The target was a GxxExxY protein from Bacteroidales, possibly a single domain of it, and the binder was a nanobody (VHH). The site comprised strands and loops beside a short stretch of helix, offering a mixture of hydrophobic side chains, charges and exposed backbone.

Target sequence: MPLNEEYVQIGYDIIASAFEVRNSIGRGLREKFYEGALAYEISQKGYEVKRQVLIPAIYKGVVVEEAYKADIVVDNRVIIEVKAVGQMKENECRQLLTYLKLSDYRLGYLINFGAKLFKPGKVSETMPYKNGIYRFVNNI

Starting nanobody: EVQLVESGGGLVQAGESLRLSCAASGSDVSISVAGWYRQPPGKQREGVAAITRGGRTSYAESVKGRFAISKANAKNTVYLQMNSLRPEDTAVYYCKVHDLNGSYWGQGTQVTVSS

Folding the sequences together gives this model.
């Protein structure tokens, strides 16, 4: 099913918040600084924001308690992973989509504040990811 | 404070069915992931069935095809439908529920299956 208007609005506001952080502080800081700044900007738009959220998964009748720790969860709907690296690796991108599927979250963002090009990119098989913002959708 | 209350256990004959319920009450809880576990006499607690926020399910091999986990989000209740029960299904059954704030165990309900 396609994402409804609520998801679209949250996605727009996440991207706007990421731009505010990048425009205010630029590159070169530690990942945790960007995570905190991004969480702040998103919360200022009126969303409930949680950081470092343990998200369980299921396997053969067992709940796996610490299957994934999300950097940021917005309104219990959208997962954000924050990076501050020069080049992202393929497994990092695959990992986010896998976690969306395991947790039944529909929307996730991978945001690299270390990227030279800080704008939305397209998820593709071509590595390395050069842009700073990638949107992942789990169509469920 | 979140409290879980299991119900629906009891004594049944092999081949019969039971349906367990686990109702969450207290503050506003939004069930994300839930599971049923069981502890057979003299054995360690083992996983039986689990369900995600979106309704995907998984099962232990020993119960697959016989048991079905479900939930009613509006009632904050998790269910376990147990069909074709066998004596080896005899155990205390526990539910465990997760939300974004943590996890919670129920008190347990006894299921006894006679041959």

All structures were computed rather than measured, as was every verdict on whether a change helped binding, hurt it or made no difference. Numbering ran sequentially along each chain and followed no antibody scheme. Changes were always in the nanobody, and each variant was compared with the best design so far, the parent sequence.

The first variant combined G35E and R53N. In CDR1, G35 only grazed target V63, while R53 in CDR2 hydrogen-bonded to the backbone of target N76 and lay against D104 and Y105. It seemed from the model that the pair left affinity much lower. No reliable complex emerged, so the new contacts were unknown. Asparagine may have lacked arginine's reach, or glutamate may have put a charge beside a hydrophobic side chain.

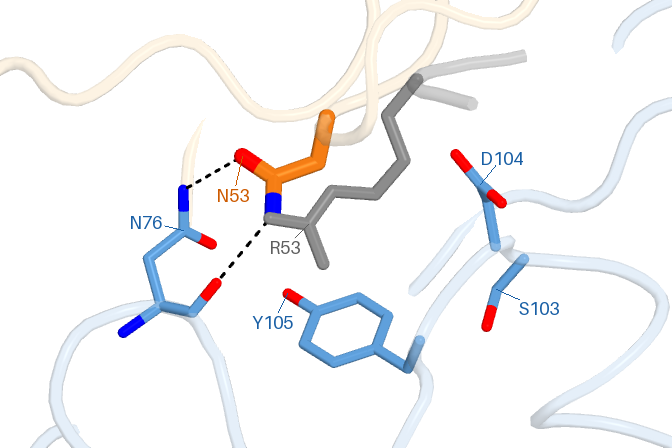
R53N near target N76, D104 and Y105, with the old side chain gray, the new one orange and target residues blue. Here and below, any dashes link polar atoms that lie close in one sampled model; the text counts only contacts that most of the models share.

Next came T52Y with H98W. T52 in CDR2 touched target I58 and hydrogen-bonded to D104; H98 in CDR3 rested on target P56 and V63 and hydrogen-bonded to E65. Predicted affinity went down, and the nanobody's placement became uncertain. Either larger ring could have crowded the interface or disrupted a hydrogen bond.

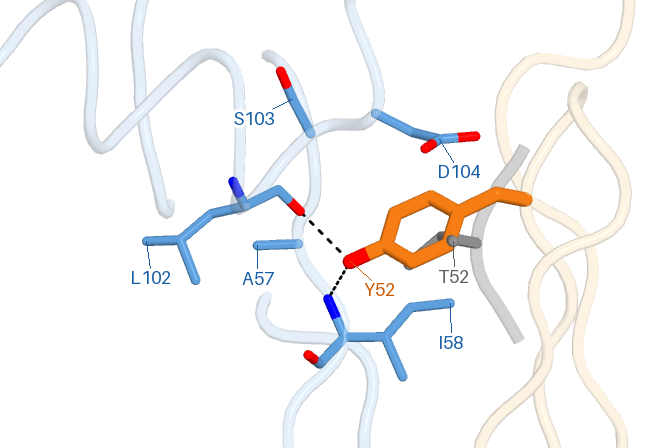
T52Y beside target I58, L102 and D104.

V33Y was paired with G55L. V33 in CDR1 sat against target P56 and V63, and G55 in CDR2 just brushed target D104. In the computational screen, these changes were predicted to weaken binding. With no dependable structure, one could only suspect that tyrosine overfilled valine's space or that the loop needed glycine's flexibility.

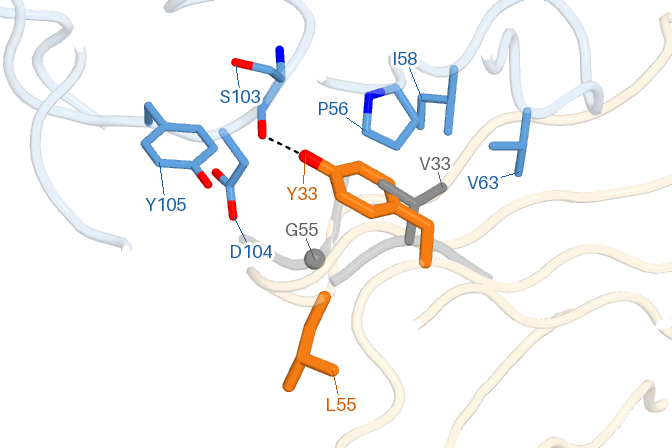
V33Y and G55L with target P56, V63 and D104.

Another variant carried A50H and R53L. A50 in CDR2 nestled against target I58 and G61, and R53 contacted target N76, D104 and Y105. The calculations suggested that the pair left affinity far lower, and gave no trustworthy docking. Histidine may have been too large for alanine's spot, and leucine had no way to make arginine's side-chain hydrogen bond.

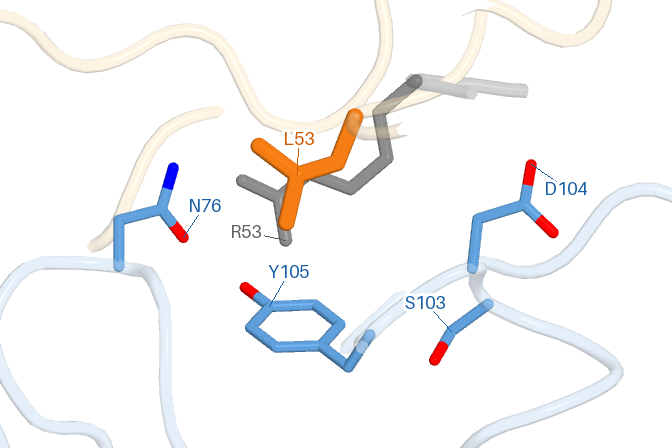
R53L near target N76, D104 and Y105.

R53L was then combined with A34D, again replacing the arginine beside target N76, D104 and Y105, along with a CDR1 alanine that scarcely reached target V63. Predicted affinity fell, and the binding geometry was unresolved. Losing arginine was a plausible cause, but aspartate could also have disturbed the nanobody's fold.

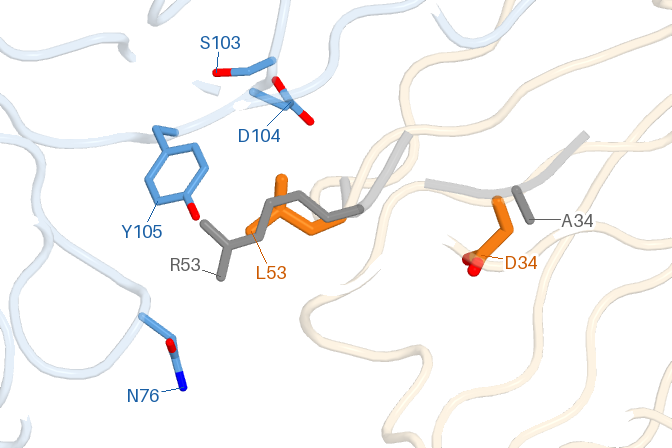
R53L, from the variant with A34D, beside target N76, D104 and Y105.

T52Q alone replaced the threonine that touched target I58 and hydrogen-bonded to D104. The screen predicted that it would strengthen binding. Glutamine hydrogen-bonded to the backbone of target P56 and L102 and lay against S103 and D104. Its longer, flexible side chain, ending in an amide, apparently bridged two segments of the target that threonine could not. This variant became the parent sequence; in its model, R53 also reached target S103 and the D104 backbone.

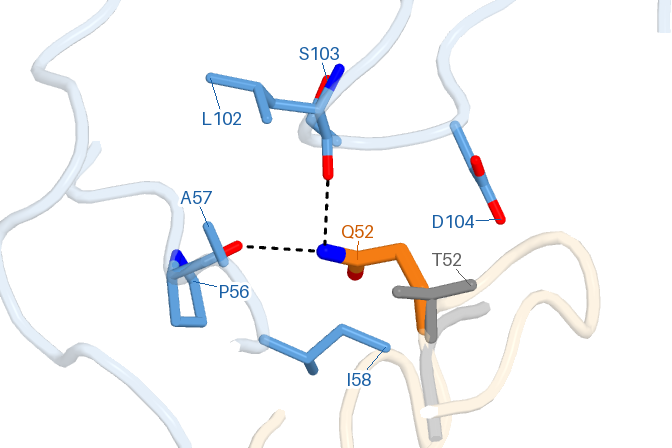
T52Q among target P56, I58, L102, S103 and D104.

On that background, I51L and R56F were made together in CDR2. I51 had only marginal contact with target I58, whereas R56 formed a salt bridge with target D104 and hydrogen-bonded to the backbone of K101 and L102. It appeared that the pair left modelled affinity much lower, with no convincing complex. Phenylalanine could supply neither the charge nor the hydrogen-bond donors, making it the likelier, though unproven, cause.

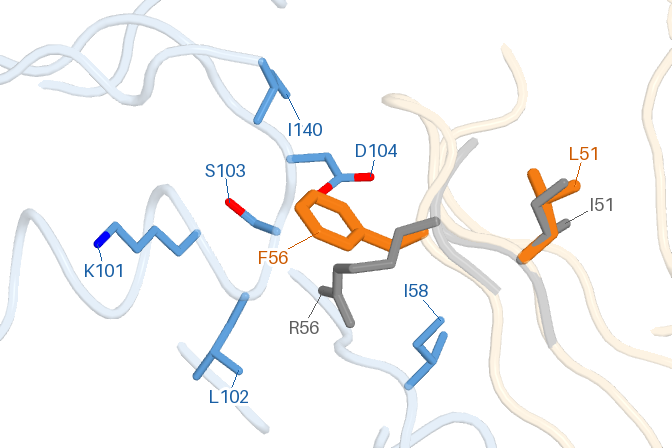
R56F and I51L laid onto the parent sequence's pose, near target I58, K101, L102 and D104.

G55P came with S58N. G55 skimmed target D104, while S58 in CDR2 touched target I58 and hydrogen-bonded to the backbone of K60 and G61. Predicted affinity dropped sharply, and the model could not settle on an arrangement. Proline may have distorted the loop, or asparagine may have been too large for serine's close approach.

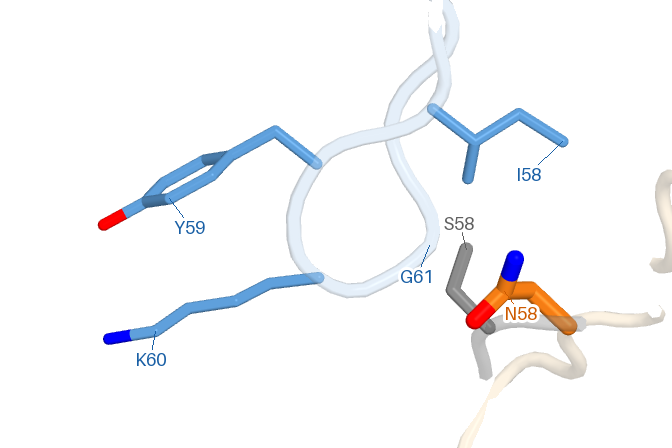
S58N beside target I58, K60 and G61.

A50T, on its own, changed the alanine lying against target I58 and G61. It was predicted to weaken binding greatly, and no credible structure resulted. Even this modest, branched enlargement seemed too much, suggesting a tight fit where the two chains met. That reading also suited the earlier variant containing A50H.

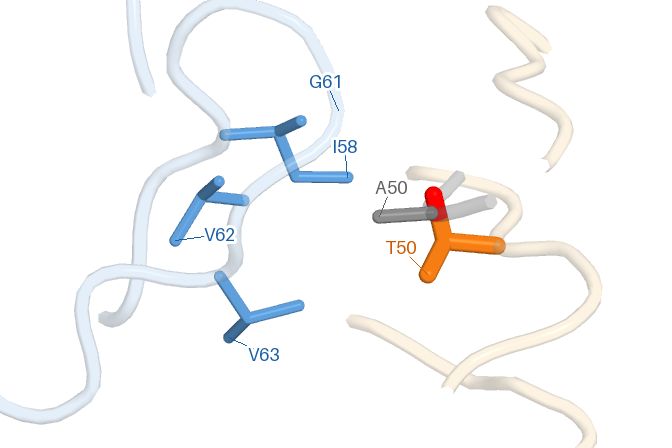
A50T next to target I58, G61 and V63.

R53Y singled out the arginine that hydrogen-bonded to the backbone of target N76 and D104 and lay along S103, D104 and Y105. By computation, the change left affinity far lower, with the interface undefined. Here the loss could be assigned to position 53. A rigid, neutral ring probably could not replace a long, positive side chain with several donors.

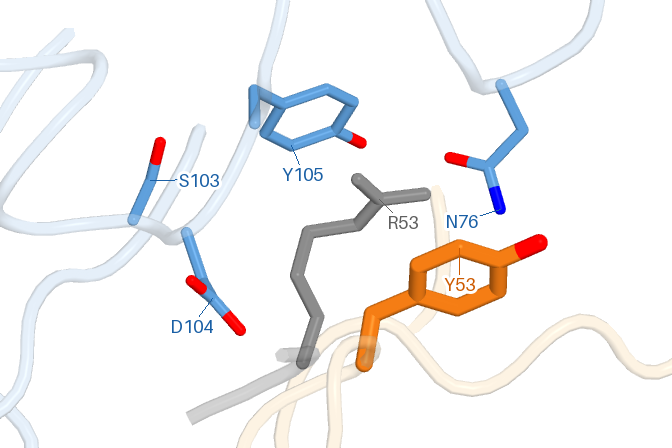
R53Y with target N76, S103, D104 and Y105.

R56H and K96R altered two salt-bridging residues: R56, which met target D104 and the backbone of K101 and L102, and K96 in CDR3, which met target E65. Predicted affinity went down steeply, and no reliable binding mode was found. K96R kept its charge, so suspicion fell more on the shorter, mostly neutral histidine, although neither change was tested alone.

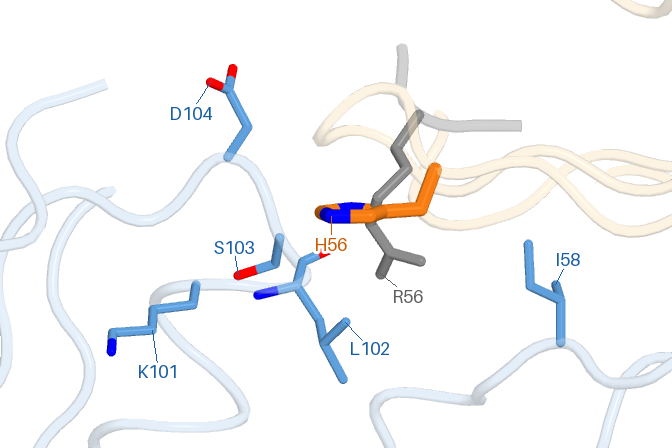
R56H near target K101, L102 and D104.

Q52I and R53I replaced neighbors that hydrogen-bonded to the target backbone, Q52 at P56 and L102, and R53 at N76 and D104. The screen predicted much weaker binding and could not place the nanobody with any assurance. Isoleucine side chains cannot form hydrogen bonds, which offered a likely explanation without showing which loss mattered more.

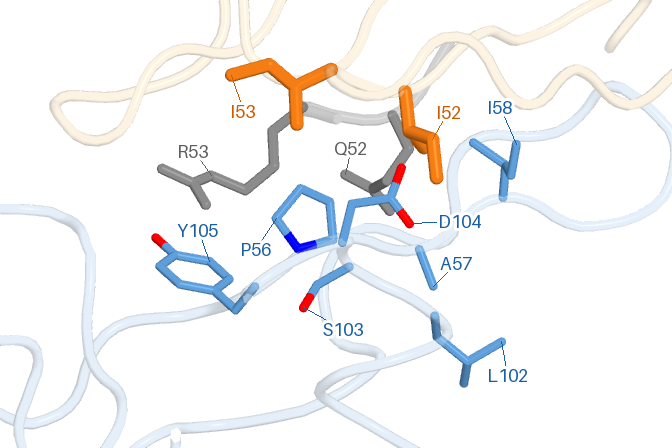
Q52I and R53I among target P56, L102, D104 and Y105.

H98Y changed the histidine that rested on target P56 and V63 and hydrogen-bonded to E65. It seemed to leave predicted affinity about where it was. Tyrosine preserved those contacts and also leaned on E65, so either ring, with its polar group, apparently served. The earlier loss with H98W might have reflected tryptophan's bulk or the accompanying T52Y. The parent sequence kept histidine.

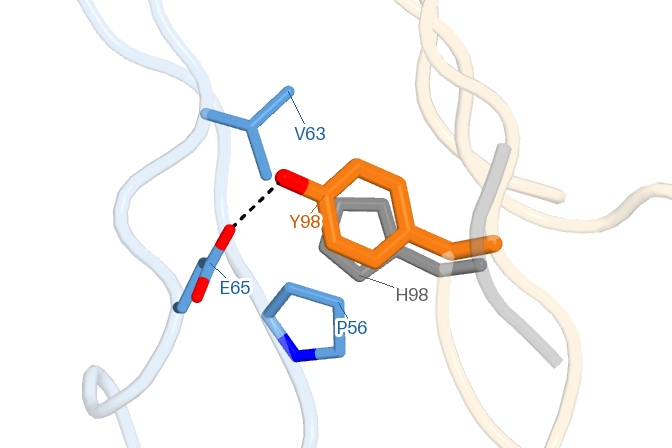
H98Y against target P56, V63 and E65.

I51L returned alongside G54E. I51 hardly contacted target I58, while the backbone of G54 in CDR2 hydrogen-bonded to target D104. Predicted affinity fell a long way, and the complex was poorly defined. Glutamate may have repelled D104 or strained the turn, but I51L had now featured in two large losses and could not be assumed harmless.

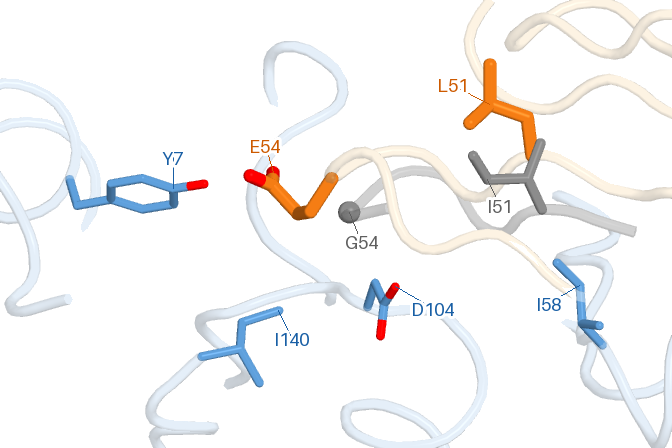
G54E and I51L with target I58 and D104.

S58L alone replaced the serine that touched target I58 and hydrogen-bonded to the backbone of K60 and G61. It was predicted to weaken binding severely, leaving no dependable geometry to inspect. Leucine removed the hydroxyl and added bulk. Since polar asparagine had also appeared in a losing variant, small size may have mattered as well as polarity.

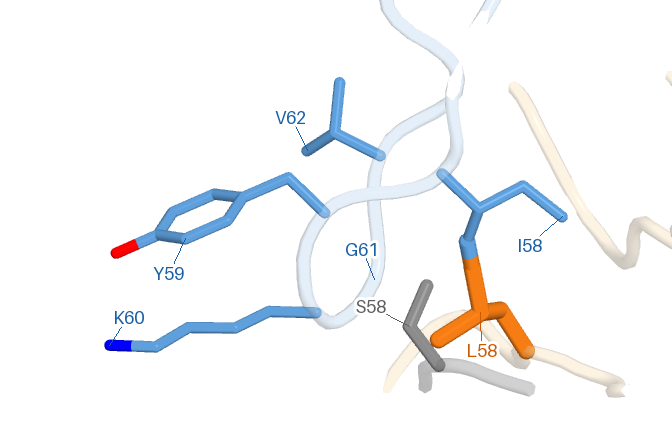
S58L beside target I58, K60 and G61.

V33M lengthened the side chain sitting on target P56 and V63. The model indicated that it left affinity much lower, with the docking in doubt. Methionine is hydrophobic too, so shape was the likely problem: compact valine seemed to fit where a longer chain did not, consistent with the variant containing V33Y.

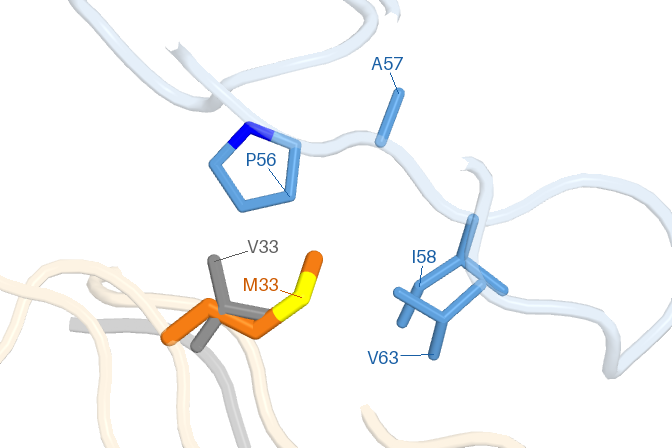
V33M near target P56, I58 and V63.

R53T with S58M changed both the arginine spanning target N76, S103, D104 and Y105 and the serine beside target I58, K60 and G61. Predicted affinity went down heavily, and no convincing arrangement was obtained. Both positions had already proved sensitive to single changes, so threonine's short reach and methionine's bulk could each have contributed.

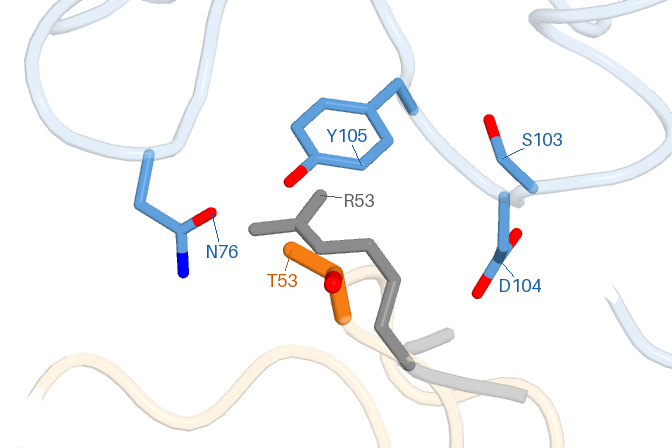
R53T near target N76, D104 and Y105.

I31T was combined with Y59F. I31 in CDR1 had no consistent contact with the target, and Y59 in CDR2 only brushed target K60 and G61. In the screen, the pair was predicted to strengthen binding. T31 gained a hydrogen bond to target N76, while F59 remained as peripheral as tyrosine had been. The new bond was an attractive explanation, but the two changes were never separated. Both were carried forward.

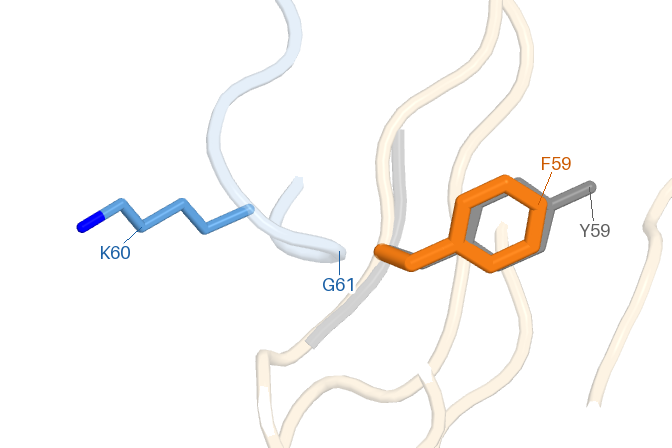
Y59F beside target K60 and G61.

The best design overall thus carried I31T, T52Q and Y59F. It was predicted to bind far better than the starting nanobody, although confidence in its modelled interface was only moderate.

Final nanobody: EVQLVESGGGLVQAGESLRLSCAASGSDVSTSVAGWYRQPPGKQREGVAAIQRGGRTSFAESVKGRFAISKANAKNTVYLQMNSLRPEDTAVYYCKVHDLNGSYWGQGTQVTVSS

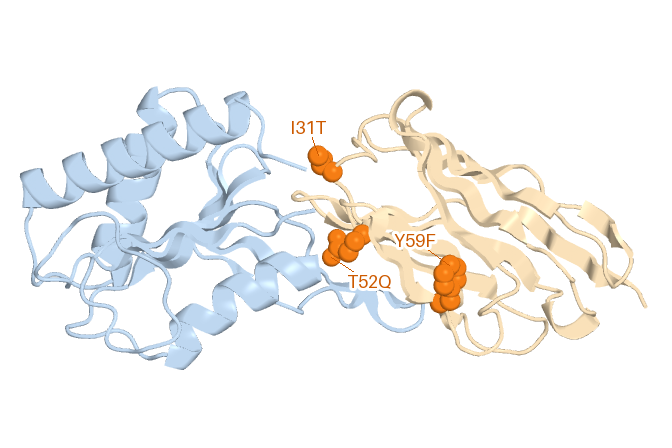
The final complex, with the target pale blue, the nanobody pale orange and side chains differing from the start as orange spheres.

Taken together, the predictions favored a CDR2 rich in hydrogen-bond donors around target D104. That meant glutamine at nanobody position 52 to reach the backbone of target P56 and L102, arginine at 53 for target N76 and Y105, and probably arginine at 56 for the D104 salt bridge and the backbone of K101 and L102. Along target P56 to V63, they favored compact nanobody residues: valine at 33, alanine at 50 and serine at 58. Framework residues Y37, V48 and A60 added hydrogen bonds to the target backbone there, though they were never varied.

Toward the edges, the favored design had K96 paired with target E65, a polar ring at 98, L100 and N101 beside target K50, and T31 reaching target N76, with F59 possibly contributing. The predictions argued against enlarging nanobody positions 33, 50 or 58 and against giving up R53. More tentatively, because the evidence came from paired changes, they discouraged replacing R56, I51 or the glycines at 54 and 55.